# Side-chain replacements in a minibinder against a Campylobacterales lipoprotein

The starting design is a 63-residue minibinder that lays two helices and a loop against its target, an ABC-type transport auxiliary lipoprotein component domain-containing protein from Campylobacterales.

Target sequence: MQSILSKSTPLTLLLLSLLMTGCSTKSYYTLGDTSNIHADANYTQSIAVEKVDIPKYLKDTTLVKQITPYQVIMIKDAHWLTPMQKRLTNVLISYLQQSLNNPNVYLYPWESNIKTTQYKVSLKITKFIAYKKEVILESSYQITNLQSKKHQTKLFSTSIPTKENTESMMESMEKAYFQLANEIKKEIIKATP

Starting design: DEEAGGEMTDEDWDLMDKLEREHKRRKRARGDDGPNTLEDDERLRKEFLKQRRARLRRERRRQ

Predicted starting complex, target first:
């Protein structure tokens, strides 16, 4: 019996080390691939986009979901691949570039020449979260004519069905955000004389 | 004359955040708590582009 104990000790240590190396797997999520967004207008005026203003829970690296009207929880081992303020801002810029066939959409004020920029877009997201098998997006946006200094503020809300898994949630969040981006695009076109 | 090259890097975002914080601090110190004027925004843009160019030149010299 003693030789079995002495030979089994290295195997036991190996099995223990394997258990420790497999303790948890983190998943990293992103959304907003604009490669399939097709132009449906030719818009030539320069547009500037401010950093998107987002709720505090989207600034956390961990994904969240709402489980009651009063409770939000973190989704275990699910993280945003990149900071969501940066990602949502870049996606909006790219969406406008692609859908308007217009490379002159820039980050305000850092990449835009104010004297030549026609419109500034300011977006505030007040709710963007999964609850009860849907993703809810609530927002307000402002389109400012930088030449005339006139502006319009609009509200936009949508809800998109989602399954209860994280990948479906990402798909539904992307659909909601693209609906918002499309409404902003439409309003930019309407504002243009 | 536009500086619309390339996608902004993480370093560009960090520089932008730094300059924004410094600008807000200076405004508060002089009692200005209103929104940025267009002139404020243009000064921020010029300083950002200046520092980004200087950083990119240093990085090329190290290559």
């Amino acid at each position: 019996m003693q030789s079995i104990l002495s030979k089994s000790t290295p195997l036991t240590l190996l099995l223990l080390s394997l258990l420790m190396t497999g303790c948890s797997t983190k998943s990293y999520y992103t959304l907003g691939d604009t490669s399939n967004i097709h132009a449906d207008a030719n818009y030539t005026q320069s547009i500037a986009v401010e950093k998107v203003d987002i709720p505090k829970y989207l600034k956390d690296t961990t994904l969240v979901k709402q489980i009651t009207p009063y409770q939000v929880i973190m989704i275990k081992d699910a993280h945003w691949l990149t900071p969501m303020q940066k990602r949502l801002t870049n996606v909006l810029i790219s969406y406008l570039q692609q859908s308007l066939n217009n490379p002159n959409v820039y980050l305000y004020p850092w990449e835009s020449n104010i004297k030549t920029t026609q419109y500034k877009v300011s977006l505030k997201i007040t709710k963007f979260i999964a609850y009860k098998k849907e993703v809810i997006l609530e927002s307000s946006y402002q389109i400012t004519n930088l030449q005339s200094k006139k502006h319009q503020t609009k509200l936009f809300s949508t809800s998109i069905p989602t399954k209860e898994n994280t990948e479906s949630m990402m798909e539904s969040m992307e659909k909601a955000y693209f609906q918002l981006a499309n409404e902003i695009k439409k309003e930019i076109i309407k504002a243009t004389p | 004359d536009e500086e619309a090259g390339g996608e902004m890097t993480d370093e560009d975002w960090d520089l932008m955040d730094k300059l924004e914080r410094e600008h807000k601090r200076r405004k508060r110190a002089r009692g200005d708590d209103g929104p940025n004027t267009l002139e404020d925004d243009e000064r921020l843009r010029k300083e950002f582009l200046k520092q980004r160019r200087a950083r990119l030149r240093r990085e090329r010299r190290r290559q």

Binder Met16, Leu19 and Glu20 in helix 1 and Leu44, Arg45 and Phe48 in helix 2 surround Trp110, in a target loop. Helix 1 also forms salt bridges with target Lys51 and Lys86. All structures and binding changes are computed for each mutant rather than measured.

## Trp13Glu + Asp41Met + Leu49Ile

In helix 1, binder Trp13 lies against target Lys51, Lys86, Thr89 and Leu107. In helix 2, Asp41 hydrogen-bonds to target Tyr108, and Leu49 grazes target Trp110. Replacing all three is likely a large setback, so the starting design remains the running best.

Glu13 reaches only target Lys86, Met41 loses the hydrogen bond, Ile49 makes no lasting contact, and the binder shifts. Losing both a broad aromatic surface and a polar anchor may explain the result.

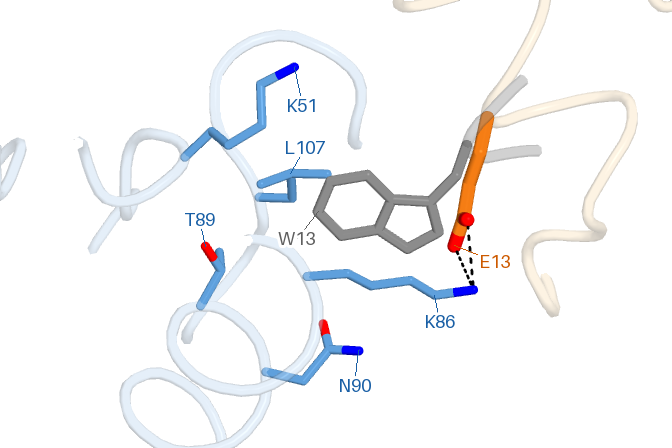
Trp13Glu, with the old side chain gray, the new one orange, and target residues including Lys51, Lys86 and Leu107 blue. Here and below, any dashes link polar atoms that lie close in one sampled model; the discussion ignores those that don't recur across predictions.

## Met8Ile + Glu20Asp

Met8, in the binder's loop, touches target Leu107 and Glu111, while Glu20 pairs with target Lys51. If we introduce these replacements, we see about the same predicted binding, and neither is kept.

Ile8 retains both contacts, suggesting that another hydrophobic side chain can serve here. The shorter Asp20 still touches target Trp110 but gives up the salt bridge, apparently at little cost.

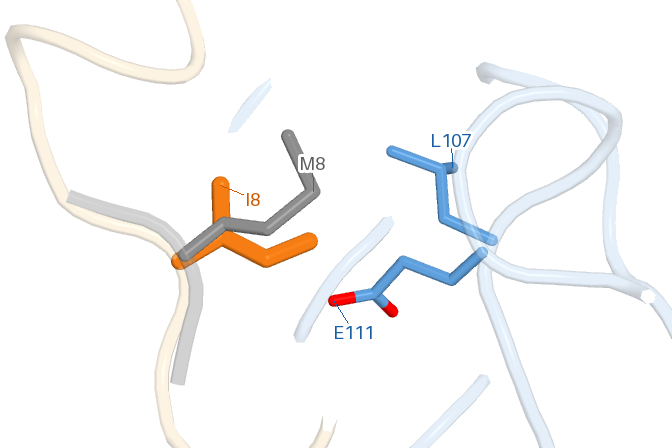
Met8Ile beside target Leu107 and Glu111.

## Glu20Asp + Leu38Asp + Asp41Gly

Binder Glu20 pairs with target Lys51, Leu38 in helix 2 meets target Ile114, and Asp41 rests on target Tyr108 and Pro109. Swapping in these replacements is predicted to leave a weaker binder, and they are dropped.

Asp20 keeps its salt bridge this time, and Asp38 gains one with target Lys149. Gly41 scarcely reaches the target, and the new charge pair probably cannot offset the missing hydrogen bond and packing.

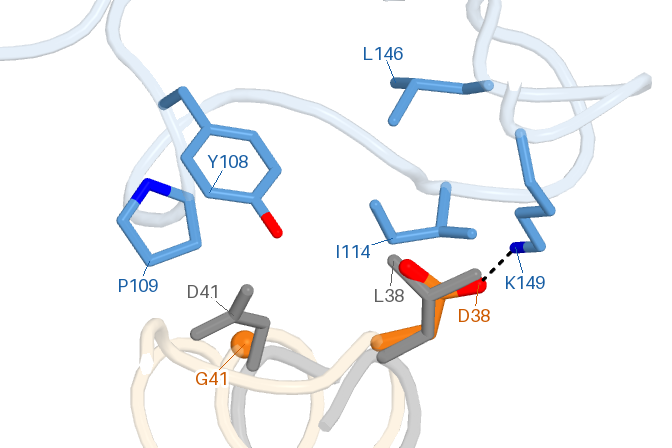
Leu38Asp + Asp41Gly near target Tyr108, Pro109, Ile114 and Lys149.

## Glu7Gln + Leu38Tyr + Glu42Asp

Glu7, in the binder's loop, brushes target Asn90. In helix 2, Leu38 contacts target Ile114, which Glu42 only skims. When it comes to this mutant, predicted binding gets better, and it becomes the running best.

Gln7 settles against target Asn90, Tyr38 spans target Ile114, Leu146 and Lys149, and Asp42 has no stable contact. The ring's wider coverage of a largely hydrophobic patch plausibly helps, although its contribution is not isolated.

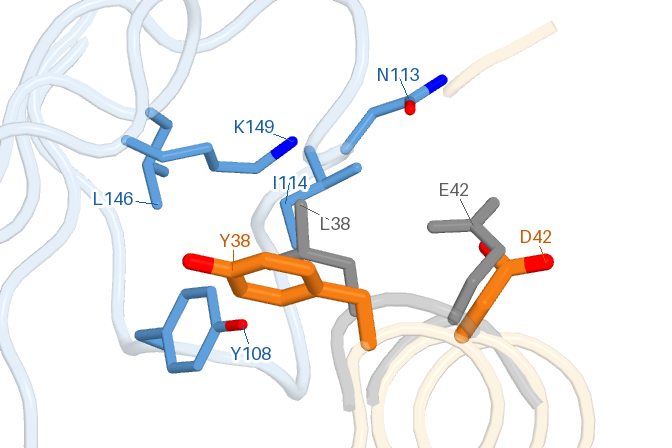
Leu38Tyr + Glu42Asp near target Ile114, Leu146 and Lys149.

## Glu2Pro + Asp41Glu

In the running best, loop residue Glu2 touches target Asn113 and hydrogen-bonds to target Thr116, while Asp41 bonds to target Tyr108. This pair of replacements is likely a setback and is not kept.

Pro2 loses both contacts. Glu41 keeps its hydrogen bond, but binder Tyr38 leaves target Leu146 and binder Arg45 leaves target Ser112 and Asn113. The longer acid may nudge helix 2, or the released loop may matter.

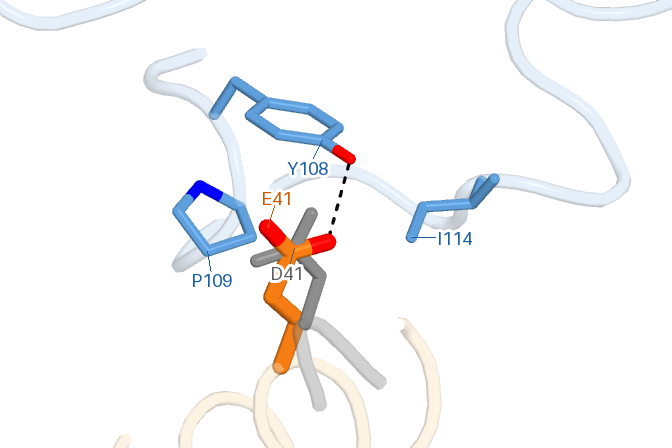
Asp41Glu beside target Tyr108, Pro109 and Ile114.

## Asp17Asn + Asp41Asn

Binder Asp17, in helix 1, forms a salt bridge with target Lys51, and Asp41 bonds to target Tyr108. If we introduce both amides, we see much looser predicted binding, and the running best stands.

Both asparagines hydrogen-bond to the same partners, but Asn41 no longer packs against target Tyr108, and binder Tyr38 loses target Leu146 and Lys149. Negative charge at one or both positions seems to offer something that a neutral hydrogen bond does not.

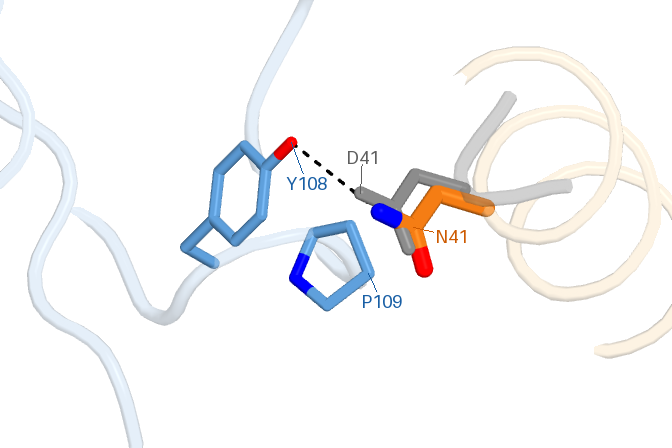
Asp41Asn beside target Tyr108 and Pro109.

## Asp17Glu + Phe48Tyr

Binder Asp17 pairs with target Lys51, and Phe48 leans on target Trp110. Swapping in these replacements is expected to leave a stronger binder, and both join the running best.

Glu17 loses the salt bridge and hardly meets the lysine. Tyr48 stays on target Trp110 and adds packing and a hydrogen bond to target Glu111. That glutamate loses its salt bridge with binder Arg52 and now lies near the like charge of binder Asp12. The new hydroxyl may outweigh these costs, though the two replacements are not separated.

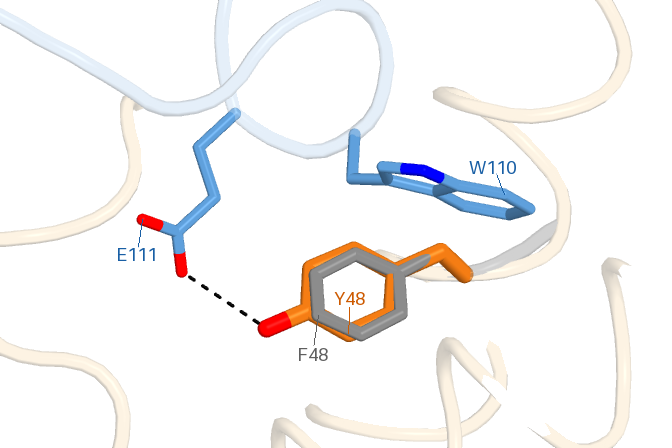
Phe48Tyr beside target Trp110 and Glu111.

## Ala4Lys + Glu20Leu + Tyr48Phe

Binder loop residue Ala4 has no regular partner, Glu20 pairs with target Lys51, and Tyr48 bonds to target Glu111. With this mutant, modelled binding gets much worse, and nothing is carried forward.

Lys4 stays unengaged. Leu20 and Phe48 still touch target Trp110, but neither can make its predecessor's polar contact. Hydrophobic packing alone appears insufficient around the tryptophan.

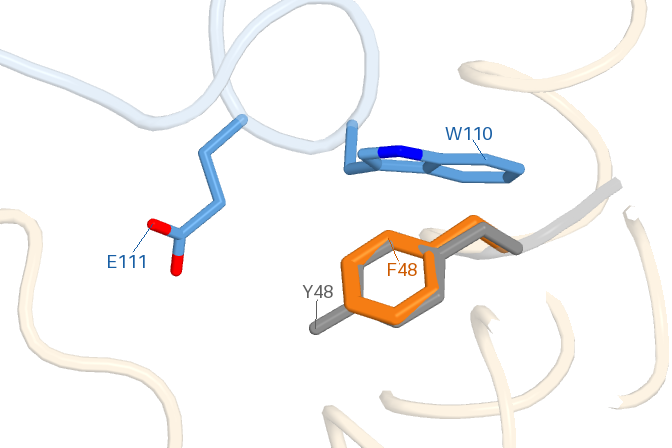
Tyr48Phe beside target Trp110 and Glu111.

## Leu44His + Arg45Met + Tyr48Lys

All three original helix 2 residues contact target Trp110, and they also reach target Pro109, Asn113 and Glu111, respectively. Replacing them is likely a major setback, and the mutant is dropped.

No reliable pose emerges, so the new contacts are unknown. Changing so much of the tryptophan's surroundings probably dismantles its seat.

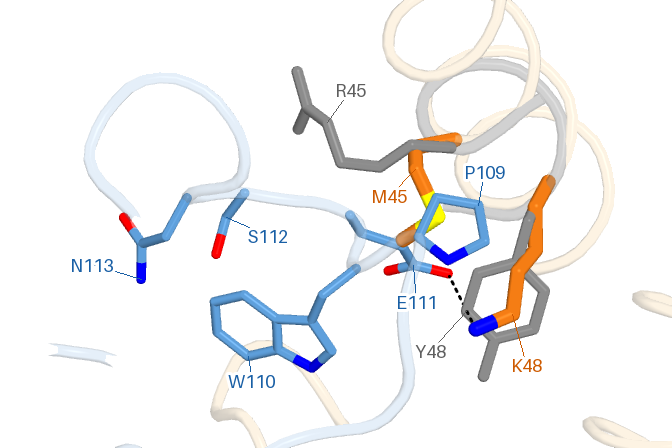
Arg45Met + Tyr48Lys with the target loop from Pro109 to Asn113.

## Met16Glu + Arg45Thr

Binder Met16 lies against target Lys51 and Trp110, and Arg45 against target Trp110 and Asn113. If we introduce this pair, we see far looser predicted binding, and the running best is unchanged.

The binder cannot be placed with confidence. A charge at position 16 and a short, branched side chain at 45 could each deprive the tryptophan of cover.

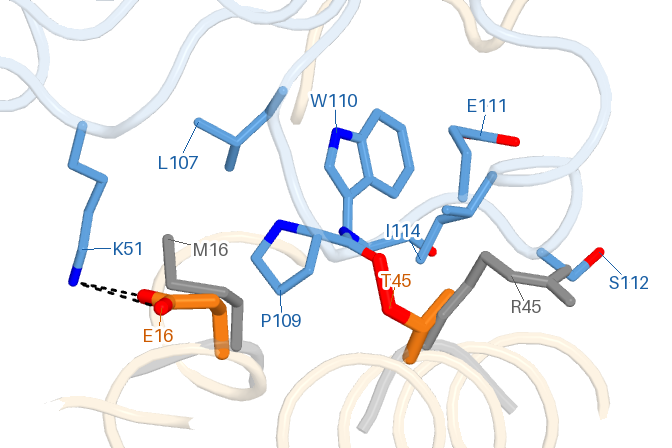
Met16Glu + Arg45Thr with target Lys51, Leu107 and Trp110.

## Met16Glu + Arg45Tyr

Binder Met16 and Arg45 approach target Trp110 from different helices. Swapping in glutamate and tyrosine is predicted to leave a much weaker binder, and neither is retained.

The pose is again uncertain. A large ring at position 45 does not rescue a design carrying Glu16, but either replacement could be responsible.

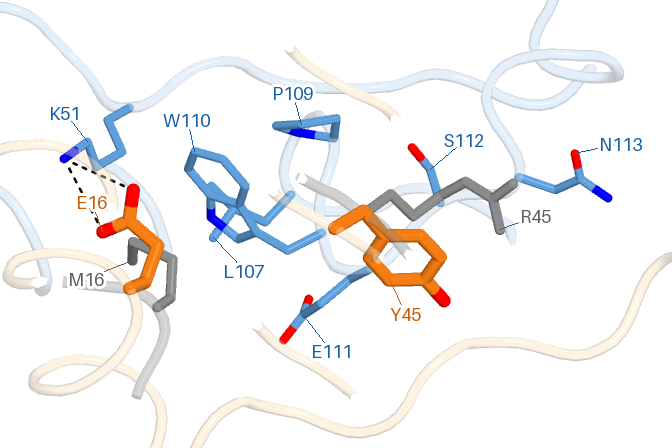
Met16Glu + Arg45Tyr with target Lys51, Trp110 and Asn113.

## Glu17Lys + Tyr38Phe + Leu49Phe

Binder Glu17 and Leu49 lightly brush target Lys51 and Trp110, respectively, while Tyr38 covers target Ile114, Leu146 and Lys149. For this combination, computed binding gets much worse, and the running best stands.

Lys17 hydrogen-bonds to target Gln85 but sits near target Lys51. Phe38 loses target Ile114. Phe49 spreads over target Trp110, Glu111 and Ser112, while binder Leu19 leaves the tryptophan. Repulsion between the lysines and disturbed packing may outweigh the added contacts.

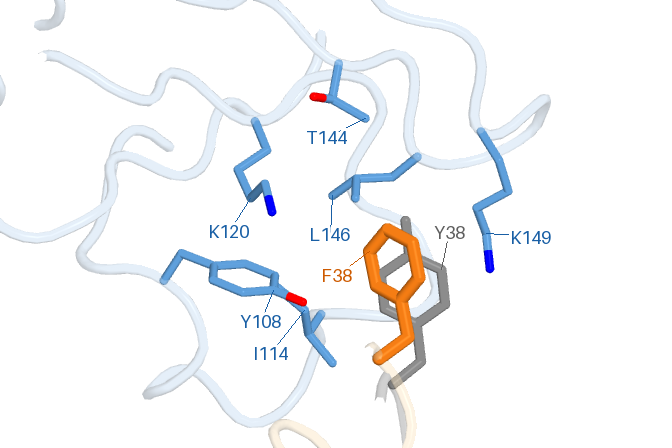
Tyr38Phe near target Ile114, Leu146 and Lys149.

## Glu17Trp + Arg45Leu + Tyr48Met

Binder Glu17 sits at the edge of target Lys51, while Arg45 and Tyr48 press against target Trp110. This mutant is likely a large setback and is set aside.

It has no dependable pose to interpret. Leucine and methionine keep hydrophobic character, but plausibly lack the reach of arginine and the ring and hydroxyl of tyrosine that suit this loop.

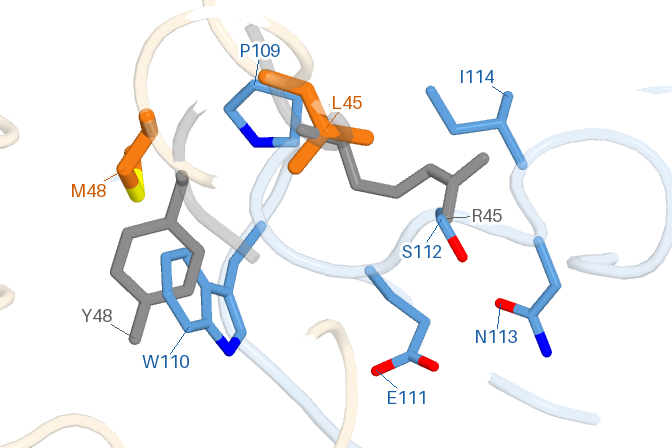
Arg45Leu + Tyr48Met with the target loop from Pro109 to Ile114.

## Lys27Arg + Tyr38Ser + Tyr48Phe

Binder Lys27, in helix 1, has no lasting contact, Tyr38 covers the patch around target Leu146, and Tyr48 bonds to target Glu111. If we introduce these replacements, we see much looser modelled binding, and none is kept.

Neither Arg27 nor Ser38 engages the target, and Phe48 retains only target Trp110. Serine is probably too small to reach the patch, and the lost hydrogen bond may add to the cost.

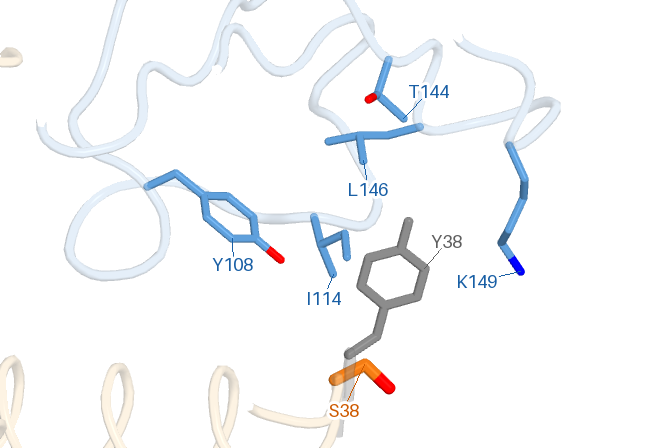
Tyr38Ser with target Ile114, Leu146 and Lys149.

## Tyr38Asp + Asp41Lys + Tyr48Phe

Binder Tyr38 occupies the same patch, while Asp41 and Tyr48 hydrogen-bond to target Tyr108 and Glu111, respectively. Swapping in this set is expected to leave a far weaker binder, so it is discarded.

Asp38 loses the patch, Lys41 touches only target Pro109, and Phe48 only target Trp110. Helix 2 seems to lose its grip at several points at once.

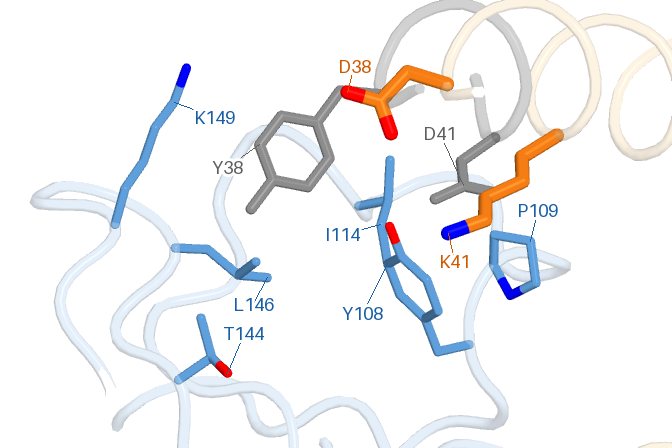
Tyr38Asp + Asp41Lys with target Tyr108, Pro109, Ile114 and Lys149.

## Met8Leu + Arg45Gln

Binder Met8 contacts target Leu107 and Glu111, and Arg45 contacts target Trp110 and Asn113. When it comes to this pair, predicted binding gets much worse, and the running best remains.

Leu8 preserves its contacts. Gln45 lies on target Pro109 and Trp110 and hydrogen-bonds to the backbone of target Pro109 and Ser112, but misses target Asn113. Binder Met16 and Tyr38 also lose some packing. Since position 8 earlier accepted isoleucine, losing arginine is the likelier cause.

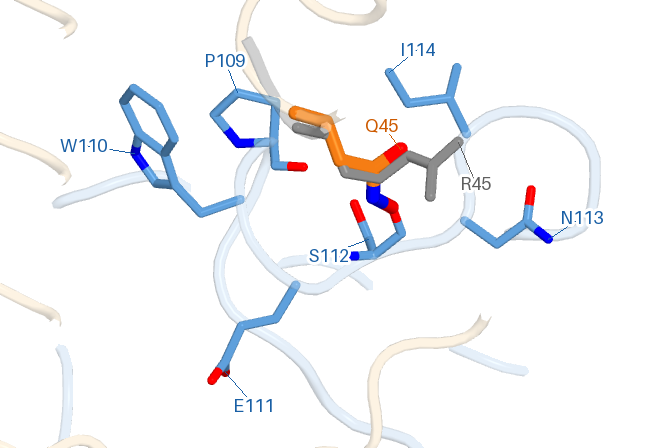
Arg45Gln beside target Pro109, Trp110, Ser112 and Asn113.

## Glu17Phe + Arg45Val

Binder Glu17 only skims target Lys51, whereas Arg45 extends along target Trp110 to Asn113. These replacements are likely a major setback and are not adopted.

Phe17 rests on the lysine, and Val45 meets target Pro109 and Trp110 without reaching Asn113. Binder Leu19 and Tyr38 lose target Trp110 and Leu146, respectively. Valine, short and poorly suited to helices, may loosen the fit, though Phe17 could contribute.

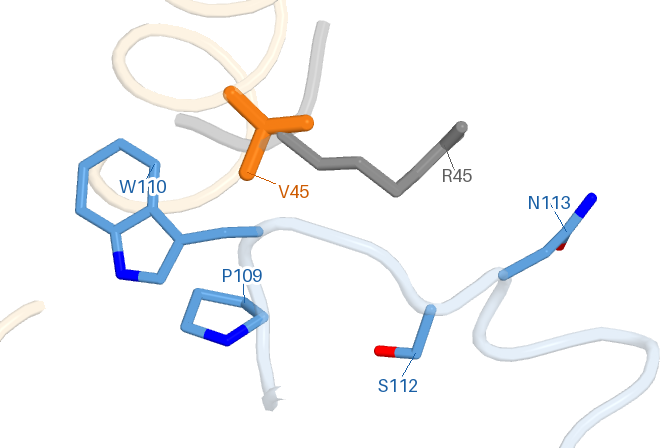
Arg45Val beside target Pro109, Trp110, Ser112 and Asn113.

## Met8Val + Met16Asp + Arg45Tyr

Binder Met8 touches target Leu107 and Glu111, while Met16 and Arg45 flank target Trp110. If we introduce all three replacements, we see far looser predicted binding, and the mutant is dropped.

Its placement is too uncertain to assign contacts. As with the Glu16 mutants, an acid beside the tryptophan and the loss of arginine are both plausible causes.

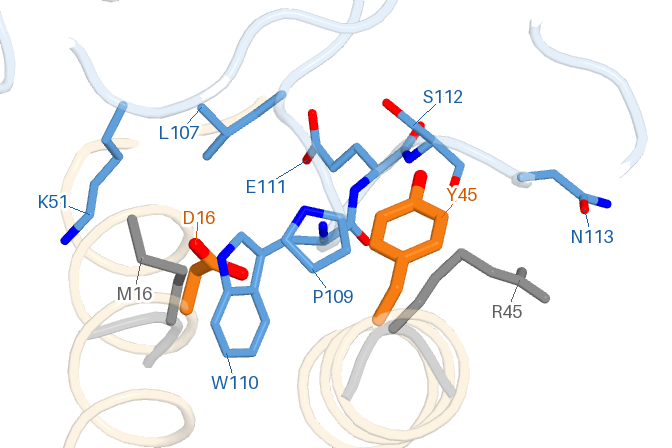
Met16Asp + Arg45Tyr, laid onto the earlier design's pose, with target Lys51, Trp110 and Asn113.

## What the predictions favor

The overall best design carries Glu7Gln + Asp17Glu + Leu38Tyr + Glu42Asp + Phe48Tyr. It is predicted to bind far better than the starting design, with a confidently modelled interface.

Final design: DEEAGGQMTDEDWDLMEKLEREHKRRKRARGDDGPNTYEDDDRLRKEYLKQRRARLRRERRRQ

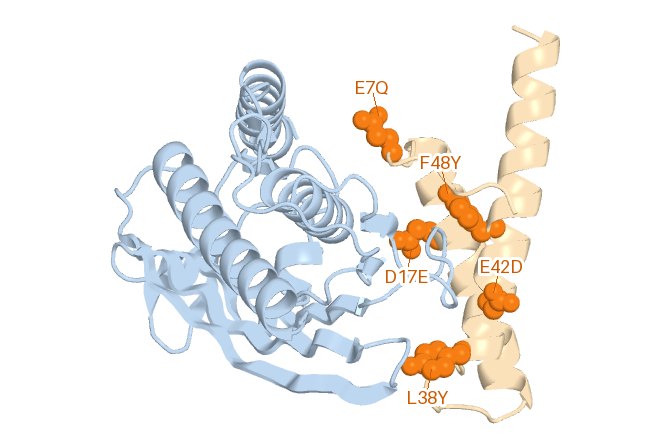
The final complex, with the target pale blue, the binder pale orange, and side chains that differ from the start as orange spheres.

The predictions favor a binder that encloses target Trp110 with hydrophobic side chains at positions 16, 19 and 44, arginine at 45 and tyrosine at 48, whose hydroxyl can reach target Glu111. Helix 2 also does best with aspartate at 41 against target Tyr108 and tyrosine at 38 across target Ile114, Leu146 and Lys149. In helix 1, the favored design keeps the broad Trp13 and acids at 10 and 20 facing target Lys86 and Lys51. A hydrophobic residue at loop position 8 covers target Leu107.

The predictions disfavor acids at binder positions 13 and 16, positive charge near target Lys51, small polar residues at 38, and replacement of binder Asp41, Arg45 or Tyr48, even when new contacts appear. Because every mutant combines replacements, each of these preferences is an inference.